The target is a UBA domain-containing protein from seed plants (Spermatophyta).

Target sequence: MVTPLLSHPTLFLSRSNEPPKQLYASQLSRLQEMGFFDTQENVIALITTSGNVHAAVERLLGNSDQ

Starting antibody Fv, numbered sequentially along each chain: VH: QVQLQQPGAELVKPGASVRLSCKASGYTLTSYGFYWVRQRPGQGLQSIGGINVDSGTTNFNERFKTKATLTVDKSSSIAYLQLNSLTSEDSAVYYCTRQGYGRRGSALDYWGQGTLVTVSA VL: DIQMTQTTSSLSASLGDRVTISCRASQDIYKNVNWYQQKPDGTVKLLIYYASRLQSGVSSRFSGSGSGTDYSLTIKNLEQEDIATYFCQQIDRLPRTFGGGTKLEIK

Structure prediction before any mutation:
């Protein structure tokens, strides 16, 4: 996929004083272990699902595969 | 066509080391990882660990952390598994696999033919 | 480590049959399970990922289902080419672990 701008809305990353990478550090580690290596995409999925790792997995897998 | 080419066999002596190769072709290398799996005679599949091609980050099965080292040479498209201090318990077929990520999670969607490692005096 | 148990180590069936292969995890794995086919010559391919998603190029005779700790692979209209050993694999936690395998034979 070469359309990353739609995947990374900046507005959601500025809602907290705490950096999202620090806030969700353990969940990010879990996603990497599960094979999700795109940190920016992982952060967005975790913000959207309020840190729920398994809900984030569902979003990262998407509704259409391939 | 996605291909993962592995040598067919290696014969090594106890206590030695061996470096197994896996030549990848037919896809964008940095969009995937490599993952290694072994199968001892008459047994099932056992995970060794994986490596992210782009970052070089590894994840290992804890029991292999001192036994194995994973590397990738991006320029030649070759992944390597080095096994140290070999014993007869390390005799097995060692599979190189392509680890998907993103939309496919960490599914192993393409497998090499495997390298049969025989550890014999 | 999460243990993956395939209680049936060997299964015999006839051409045209529907067969179901079971896999049980020692804890909830939230559908983070893949299914692989290993042919007698040792070649392995991915059939199903994330419990029920069919890998591209795999026959729709294969399907996966399950949740929690209990998962299954179903093969309908069994064909000669389906002679193989079938493995489940969990990817919810490291180390990624495989079931012991279920060998399918045609009687």
């Amino acid at each position: 996929m070469v359309t990353p701008l739609l995947s990374h809305p900046t507005l959601f990353l500025s809602r907290s004083n705490e950096p999202p990478k620090q806030l969700y550090a353990s969940q990010l580690s879990r996603l990497q272990e599960m094979g999700f290596f795109d940190t920016q995409e992982n952060v967005i999925a975790l913000i959207t699902t309020s840190g729920n790792v398994h809900a984030a997995v569902e979003r990262l897998l998407g509704n259409s595969d391939q | 066509q996605v291909q993962l080419q592995q040598p067919g066999a290696e014969l090594v002596k106890p206590g030695a080391s061996v470096r197994l190769s896996c030549k990848a072709s037919g896809y964008t290398l940095t969009s995937y990882g490599f993952y290694w799996v072994r199968q001892r005679p008459g047994q099932g599949l056992q995970s060794i660990g994986g490596i992210n091609v782009d970052s070089g980050t590894t994840n290992f099965n804890e029991r292999f952390k001192t036994k194995a080292t994973l590397t990738v040479d991006k320029s030649s498209s070759i992944a390597y598994l080095q096994l140290n201090s070999l014993t007869s318990e390390d005799s097995a077929v060692y599979y190189c696999t392509r680890q998907g990520y993103g939309r496919r999670g960490s599914a192993l969607d393409y497998w090499g033919q495997g390298t049969l490692v025989t550890v014999s005096a | 480590d999460i243990q993956m148990t395939q209680t049936t180590s060997s299964l015999s069936a006839s051409l045209g049959d529907r067969v179901t292969i079971s896999c049980r995890a020692s804890q909830d794995i939230y559908k983070n399970v893949n299914w692989y086919q290993q042919k007698p010559d040792g070649t392995v391919k991915l059939l199903i990922y994330y419990a029920s998603r069919l890998q591209s190029g795999v026959s729709s005779r294969f399907s996966g289902s399950g949740s929690g700790t209990d998962y299954s692979l179903t093969i309908k209209n069994l064909e000669q080419e389906d002679i193989a050993t079938y493995f489940c694999q969990q990817i919810d936690r490291l180390p990624r672990t495989f079931g012991g395998g279920t060998k399918l034979e045609i009687k």

Every structure and effect on binding here is a model's prediction, presumably reasonable but never measured.

Heavy Gly33, in CDR-H1, has no steady contact with the target. What happens on changing glycine 33 to isoleucine?

Prediction: This variant is expected to be a stronger binder and becomes the working design. Ile33 packs against target Phe37, probably giving that ring a nonpolar surface that glycine cannot offer. Heavy Tyr101 also reaches target Gly35, although heavy Ser106 loses its backbone hydrogen bond with target Met34.

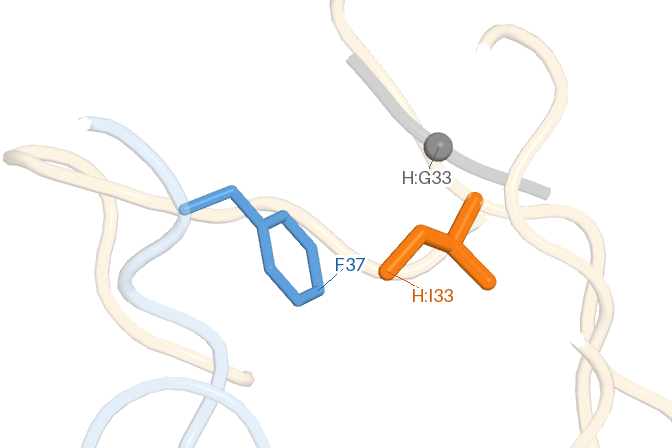
Heavy glycine 33 to isoleucine beside target Phe37, with the old side chain gray, the new one orange and target residues blue. The close-ups each come from a single predicted structure, whose polar contacts are dashed; a bond that most other predictions lack is treated as absent in the text.

Heavy Ser55, in CDR-H2, also makes no lasting contact. What does serine 55 to threonine do?

Prediction: The substitution is predicted to be tolerated, with no real gain, so serine stays. Thr55 does not engage the target either.

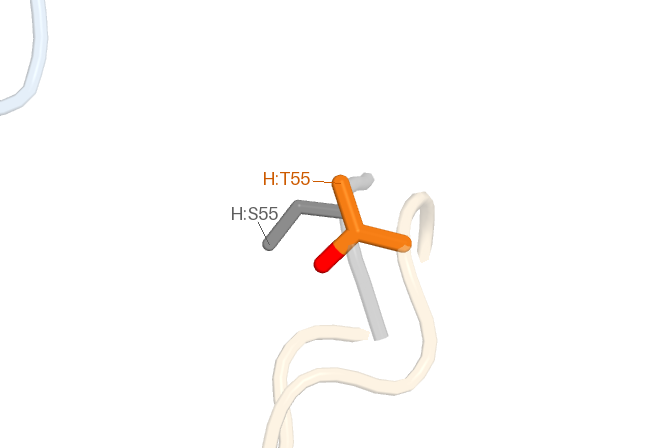
Heavy serine 55 to threonine, with no target residue close enough to show.

In CDR-H3, heavy Tyr101 lies against target Gly35 and Phe37, and heavy Gly102 forms a backbone hydrogen bond with Gly35. In CDR-L3, light Ile91 grazes target Met34 and light Leu94 rests on target Glu33. What if heavy tyrosine 101 to phenylalanine and glycine 102 to arginine are combined with light isoleucine 91 to phenylalanine and leucine 94 to glycine?

Prediction: Predicted binding is weaker, and the variant is dropped. Heavy Arg102 forms salt bridges with target Asp38 and Glu41, light Phe91 packs on Met34, and light Gly94 bonds to Glu33 through its backbone. However, heavy Phe101 keeps only Phe37, the bond from heavy position 102 to Gly35 disappears, and light Arg96 releases Glu33. These losses may outweigh the gains, but no single substitution can be blamed.

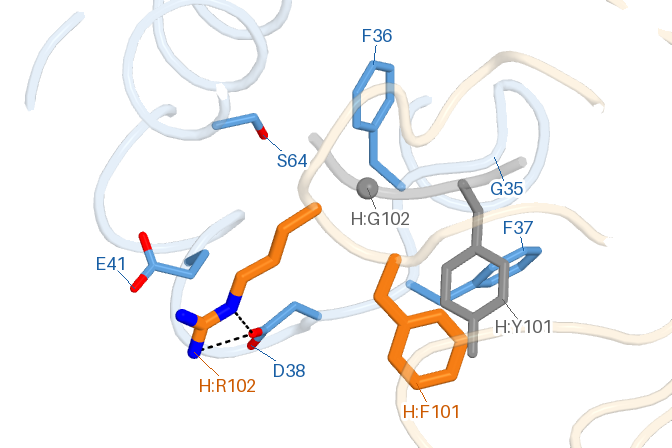
Heavy glycine 102 to arginine and tyrosine 101 to phenylalanine, with target Gly35, Phe37, Asp38 and Glu41.

Light Arg96, in CDR-L3, hydrogen-bonds to the backbone of target Glu33. How does arginine 96 to serine fare?

Prediction: Predicted affinity falls, so arginine stays. Ser96 has no steady contact, and heavy Tyr101 slips off target Gly35. Serine is probably too short to reach the Glu33 backbone.

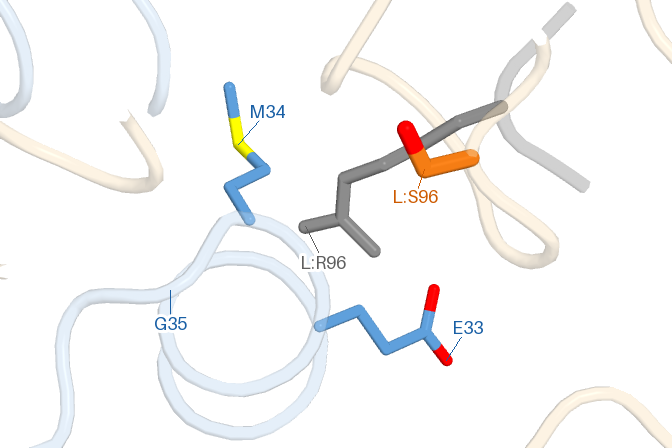
Light arginine 96 to serine, with target Glu33, Met34 and Gly35.

Light Tyr30, in CDR-L1, packs against target His54. What follows from tyrosine 30 to arginine?

Prediction: This is predicted to be severely damaging and is discarded. The model cannot place the variant reliably, so its contacts are unknown. Losing the ring while adding positive charge near target Arg30 is a plausible cause.

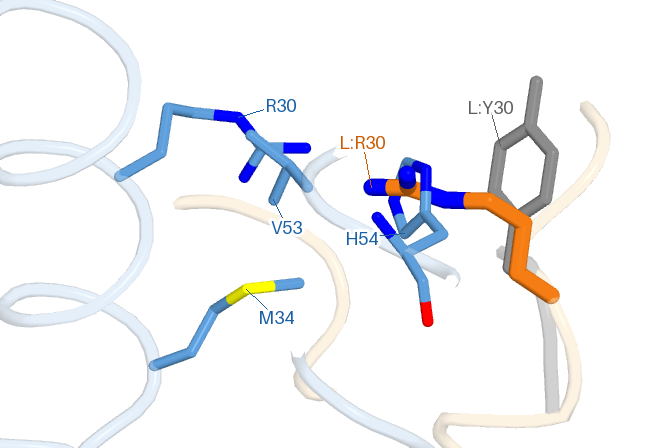
Light tyrosine 30 to arginine, overlaid on the earlier design's pose, with target Arg30, Met34, Val53 and His54.

At that same contact with target His54, what about light tyrosine 30 to phenylalanine?

Prediction: Predicted binding is about the same, and tyrosine stays. Phe30 still lies against His54, which suggests that the ring matters and the hydroxyl adds little.

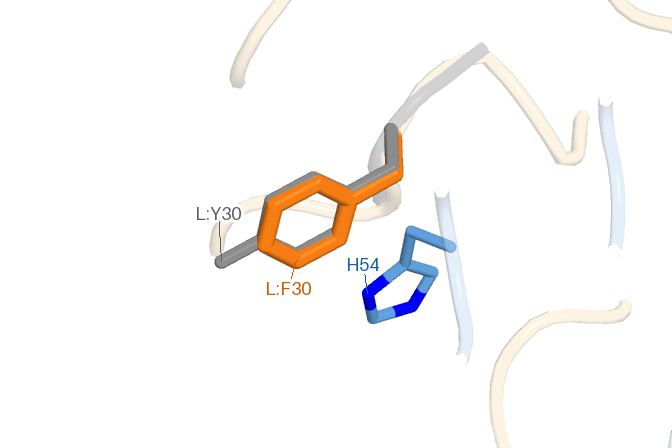
Light tyrosine 30 to phenylalanine beside target His54.

Heavy Gly100 and Ala107, both in CDR-H3, have no steady hold on the target. What comes of glycine 100 to glutamate together with alanine 107 to leucine?

Prediction: The pair is expected to help, and both enter the working design. Glu100 only brushes target Gly35, and Leu107 makes no steady contact. Elsewhere, heavy Ser106 regains its backbone bond with target Met34 and light Arg53 forms a salt bridge with target Asp65, while heavy Tyr101 leaves Gly35. The benefit may come indirectly from the loop's shape, and neither substitution can be credited alone.

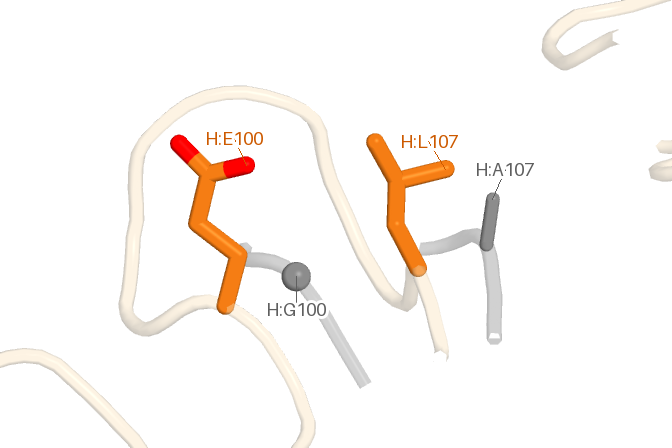
Heavy glycine 100 to glutamate and alanine 107 to leucine, with no target residue close enough to show.

Heavy Ser106, in CDR-H3, now bonds backbone to backbone with target Met34. What does serine 106 to proline do?

Prediction: The variant is expected to be a much weaker binder and is set aside. Pro106 packs on Met34, but the hydrogen bond is gone. Proline has no backbone NH to donate and restricts the loop's shape, either of which could explain the loss.

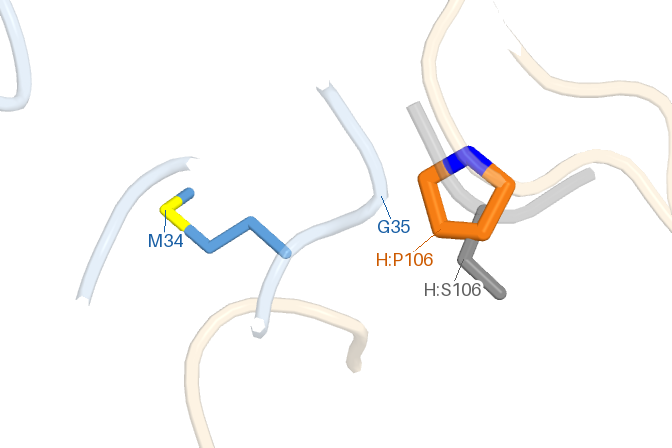
Heavy serine 106 to proline, with target Met34 and Gly35.

Heavy Tyr32, in CDR-H1, makes no steady target contact. How does tyrosine 32 to phenylalanine compare?

Prediction: Predicted affinity is essentially unchanged, and tyrosine stays. Phe32 also remains out of contact, so the hydroxyl seems to have no role at the interface.

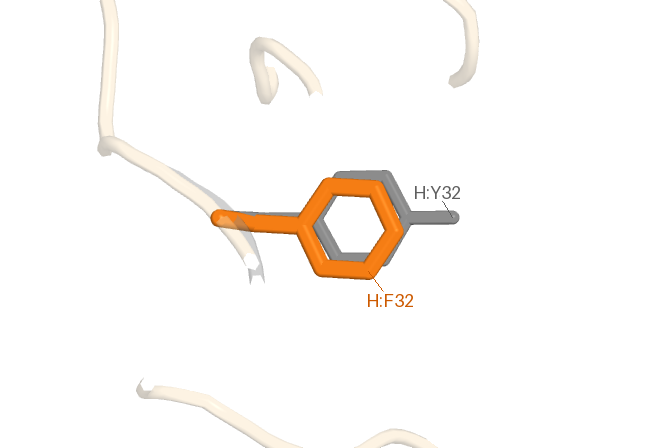
Heavy tyrosine 32 to phenylalanine, with no target residue close enough to show.

Heavy Val53, in CDR-H2, does not engage the target, while heavy Gly102 bonds to the backbone of target Gly35. Light Leu94 rests on target Glu33, and light Arg96 bonds to its backbone. What if heavy valine 53 to threonine and glycine 102 to proline join light leucine 94 to tyrosine and arginine 96 to lysine?

Prediction: The combination is predicted to be advantageous and becomes the working design. Heavy Pro102 packs on target Phe37 and Asp38 and forms a backbone bond with Phe37. Light Tyr94 keeps the packing on Glu33 and adds a bond from its own backbone, light Lys96 preserves arginine's bond, and heavy Thr53 stays out of contact.

Nearby, heavy Arg103 gains a salt bridge with target Glu41, heavy Gly105 bonds to the Gly35 backbone, and heavy Ser106 adds a bond to the Met34 backbone. Proline may hold CDR-H3 in a shape that matches the target's loop, though this variant cannot apportion the credit.

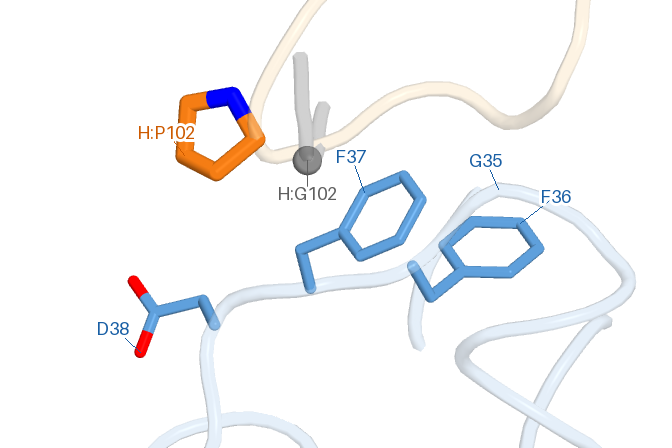
Heavy glycine 102 to proline, with target Gly35, Phe36, Phe37 and Asp38.

Heavy Tyr32 still lacks a steady contact. What does tyrosine 32 to phenylalanine do in this new setting?

Prediction: Again there is no appreciable change in predicted binding, and tyrosine stays. Phe32 remains off the interface.

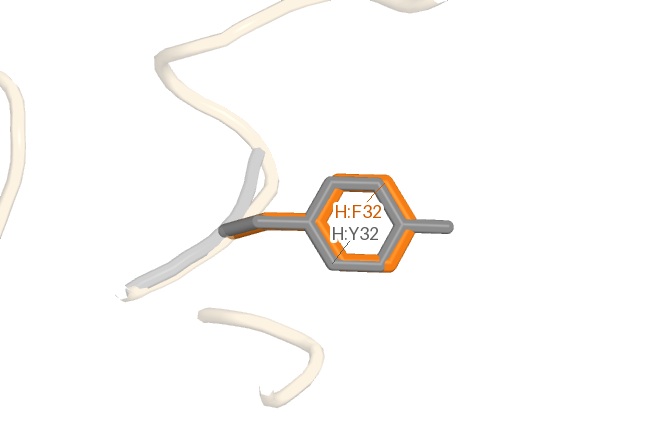
Heavy tyrosine 32 to phenylalanine in the updated design, with no target residue close enough to show.

Heavy Tyr101 packs on target Phe37, while light Tyr94 both packs on and bonds to target Glu33. What results from heavy tyrosine 101 to phenylalanine with light tyrosine 94 to leucine?

Prediction: The pair is expected to hurt and is not kept. Both new residues retain their packing, but the backbone bond from light position 94 is lost. So are the links from heavy Arg103 to target Glu41, heavy Gly105 to target Gly35, and light Asn32 to target Met34. Either tyrosine, or both, may help seat the surrounding loops.

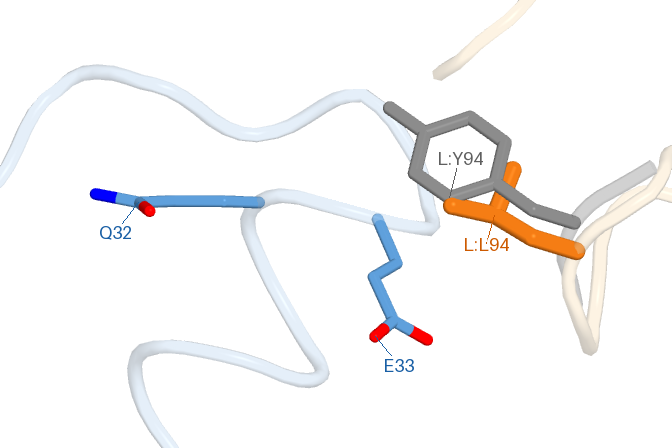
Light tyrosine 94 to leucine, with target Gln32 and Glu33.

Light Lys96 bonds to the backbone of target Glu33. What happens with lysine 96 to arginine, the starting residue?

Prediction: Predicted affinity falls, so lysine stays. Arg96 makes the same bond, but heavy Ser106 loses one to the backbone of target Gly35. The slimmer tip of lysine may fit better beside CDR-H3, and it probably contributed to the gain when it was introduced.

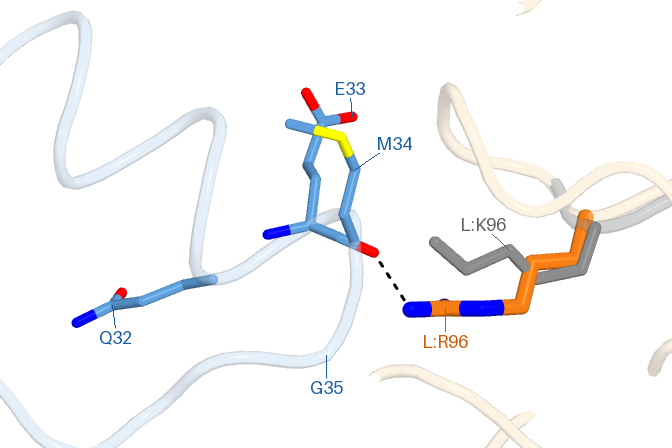
Light lysine 96 to arginine, with target Gln32, Glu33, Met34 and Gly35.

Heavy Tyr32 is out of contact, and heavy Ser106 bonds to the backbones of target Met34 and Gly35. How do tyrosine 32 to phenylalanine and serine 106 to proline fare together?

Prediction: Predicted binding is far weaker, and neither is adopted. Pro106 trades serine's hydrogen bonds for packing on target Met34 and Phe36. Heavy Gln99 picks up a bond to Gly35, but heavy Pro102 loses target Phe37 and heavy Arg103 loses its salt bridge with target Asp38. Since Phe32 alone was neutral, Pro106 is the likely cause.

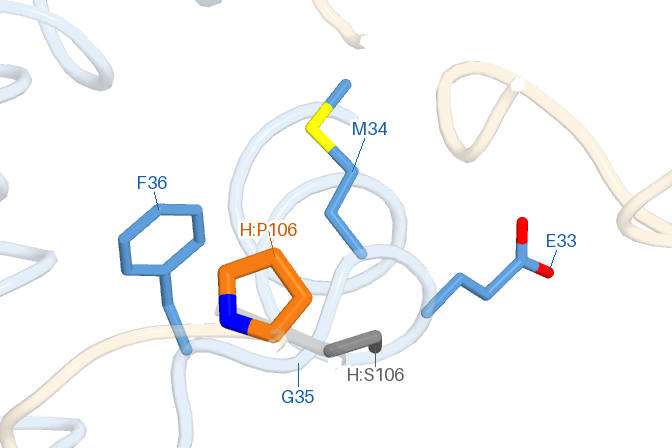
Heavy serine 106 to proline, with target Glu33, Met34, Gly35 and Phe36.

In CDR-L1, light Tyr30 lies against target His54 and light Asn32 against target Met34. What about tyrosine 30 to threonine with asparagine 32 to leucine?

Prediction: This variant is expected to be a weaker binder and is dropped. Thr30 and Leu32 touch the same partners, so the contacts do not explain the decline. Threonine may cover His54 less well than a ring, but leucine could also be responsible.

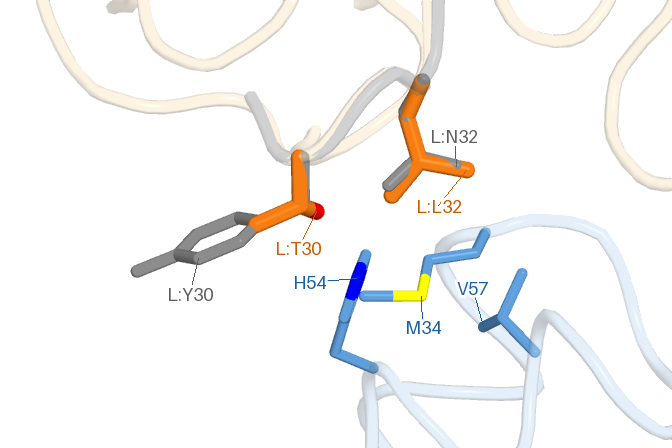
Light asparagine 32 to leucine and tyrosine 30 to threonine, with target Met34, His54 and Val57.

Heavy Gly105 bonds to the backbone of target Gly35. In CDR-L2, light Tyr50 packs on target Val57, Glu58 and Leu61 and hydrogen-bonds to Glu58, while light Arg53 lies on Leu61 and pairs with target Asp65. Light Ile91 grazes target Glu33 and Met34. What if heavy glycine 105 to alanine accompanies light tyrosine 50 to arginine, arginine 53 to lysine and isoleucine 91 to leucine?

Prediction: Predicted affinity falls sharply, and the working design stands. No reliable binding arrangement emerges. Removing the Tyr50 ring from the target's helix or crowding the loop at Gly105 could be costly, but the effects cannot be separated.

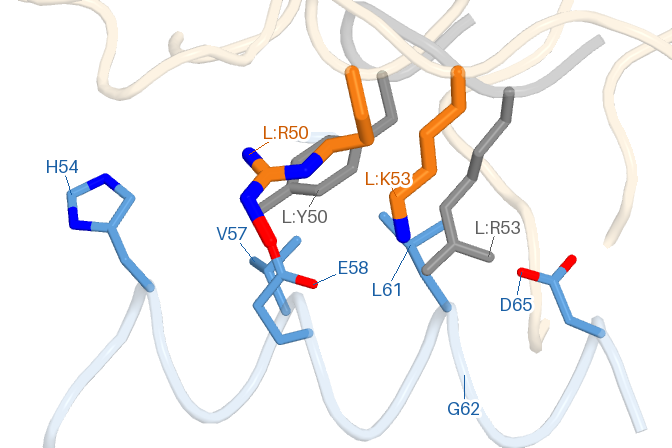
Light tyrosine 50 to arginine and arginine 53 to lysine, with target Val57, Glu58, Leu61 and Asp65.

Heavy Tyr101 packs on target Phe37, light Tyr30 on target His54, and light Asn32 on target Met34. Light Asp92, in CDR-L3, holds target Arg30 through a salt bridge and a backbone bond. What comes of heavy tyrosine 101 to arginine with light tyrosine 30 to serine, asparagine 32 to isoleucine and aspartate 92 to phenylalanine?

Prediction: The set is predicted to be highly damaging and is discarded. The model finds no dependable placement on the target. Giving up aromatic packing and the charge partner of target Arg30 together is a plausible reason, though no substitution is isolated.

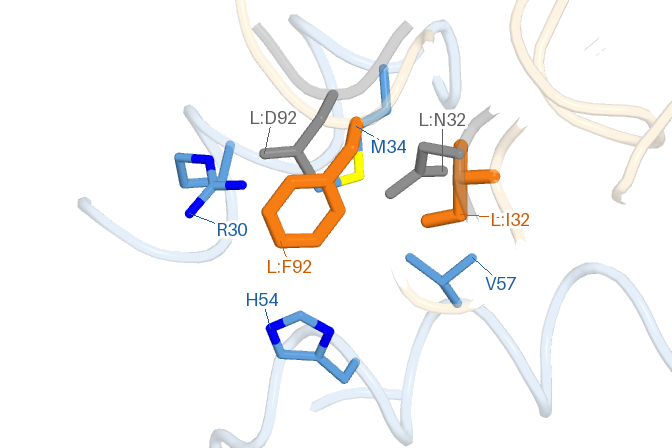
Light aspartate 92 to phenylalanine and asparagine 32 to isoleucine, with target Arg30, Met34, His54 and Val57.

The best design overall carries heavy Ile33, Thr53, Glu100, Pro102 and Leu107, with light Tyr94 and Lys96. It is expected to be a much stronger binder than the starting antibody, although its modelled interface is only moderately confident.

Final sequence: VH: QVQLQQPGAELVKPGASVRLSCKASGYTLTSYIFYWVRQRPGQGLQSIGGINTDSGTTNFNERFKTKATLTVDKSSSIAYLQLNSLTSEDSAVYYCTRQEYPRRGSLLDYWGQGTLVTVSA VL: DIQMTQTTSSLSASLGDRVTISCRASQDIYKNVNWYQQKPDGTVKLLIYYASRLQSGVSSRFSGSGSGTDYSLTIKNLEQEDIATYFCQQIDRYPKTFGGGTKLEIK

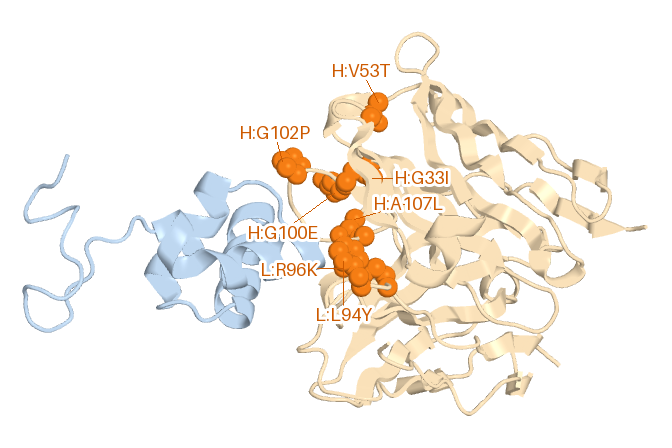
The whole final complex, with the target pale blue, the binder pale orange and side chains that differ from the start as orange spheres.

The predictions favor a binder that follows the target's backbone from Glu33 to Phe37 with hydrogen bonds. Heavy Pro102, Gly105 and Ser106 supply these along with light Tyr94 and Lys96. Heavy position 106 appears to need a hydrogen-bond donor, and light position 96 a long, slim one, with lysine preferred to arginine and arginine to serine. Target Phe37 favors nonpolar cover from heavy Ile33, Tyr101 and Pro102.

On the target's helices, the predictions favor an aromatic ring at light position 30 against His54, and the best design keeps light Tyr50 across Val57, Glu58 and Leu61. It also pairs light Asp92 with target Arg30, light Arg53 with target Asp65, and heavy Arg103 with target Asp38 and Glu41, though none of these residues was tested alone.

The clearest things to avoid are proline at heavy position 106, arginine at light position 30 and a short side chain such as serine at light position 96. Conservative substitutions at heavy positions 32 and 55 are expected to change little, and new salt bridges or packing need not help when they come at the cost of bonds to the target's backbone.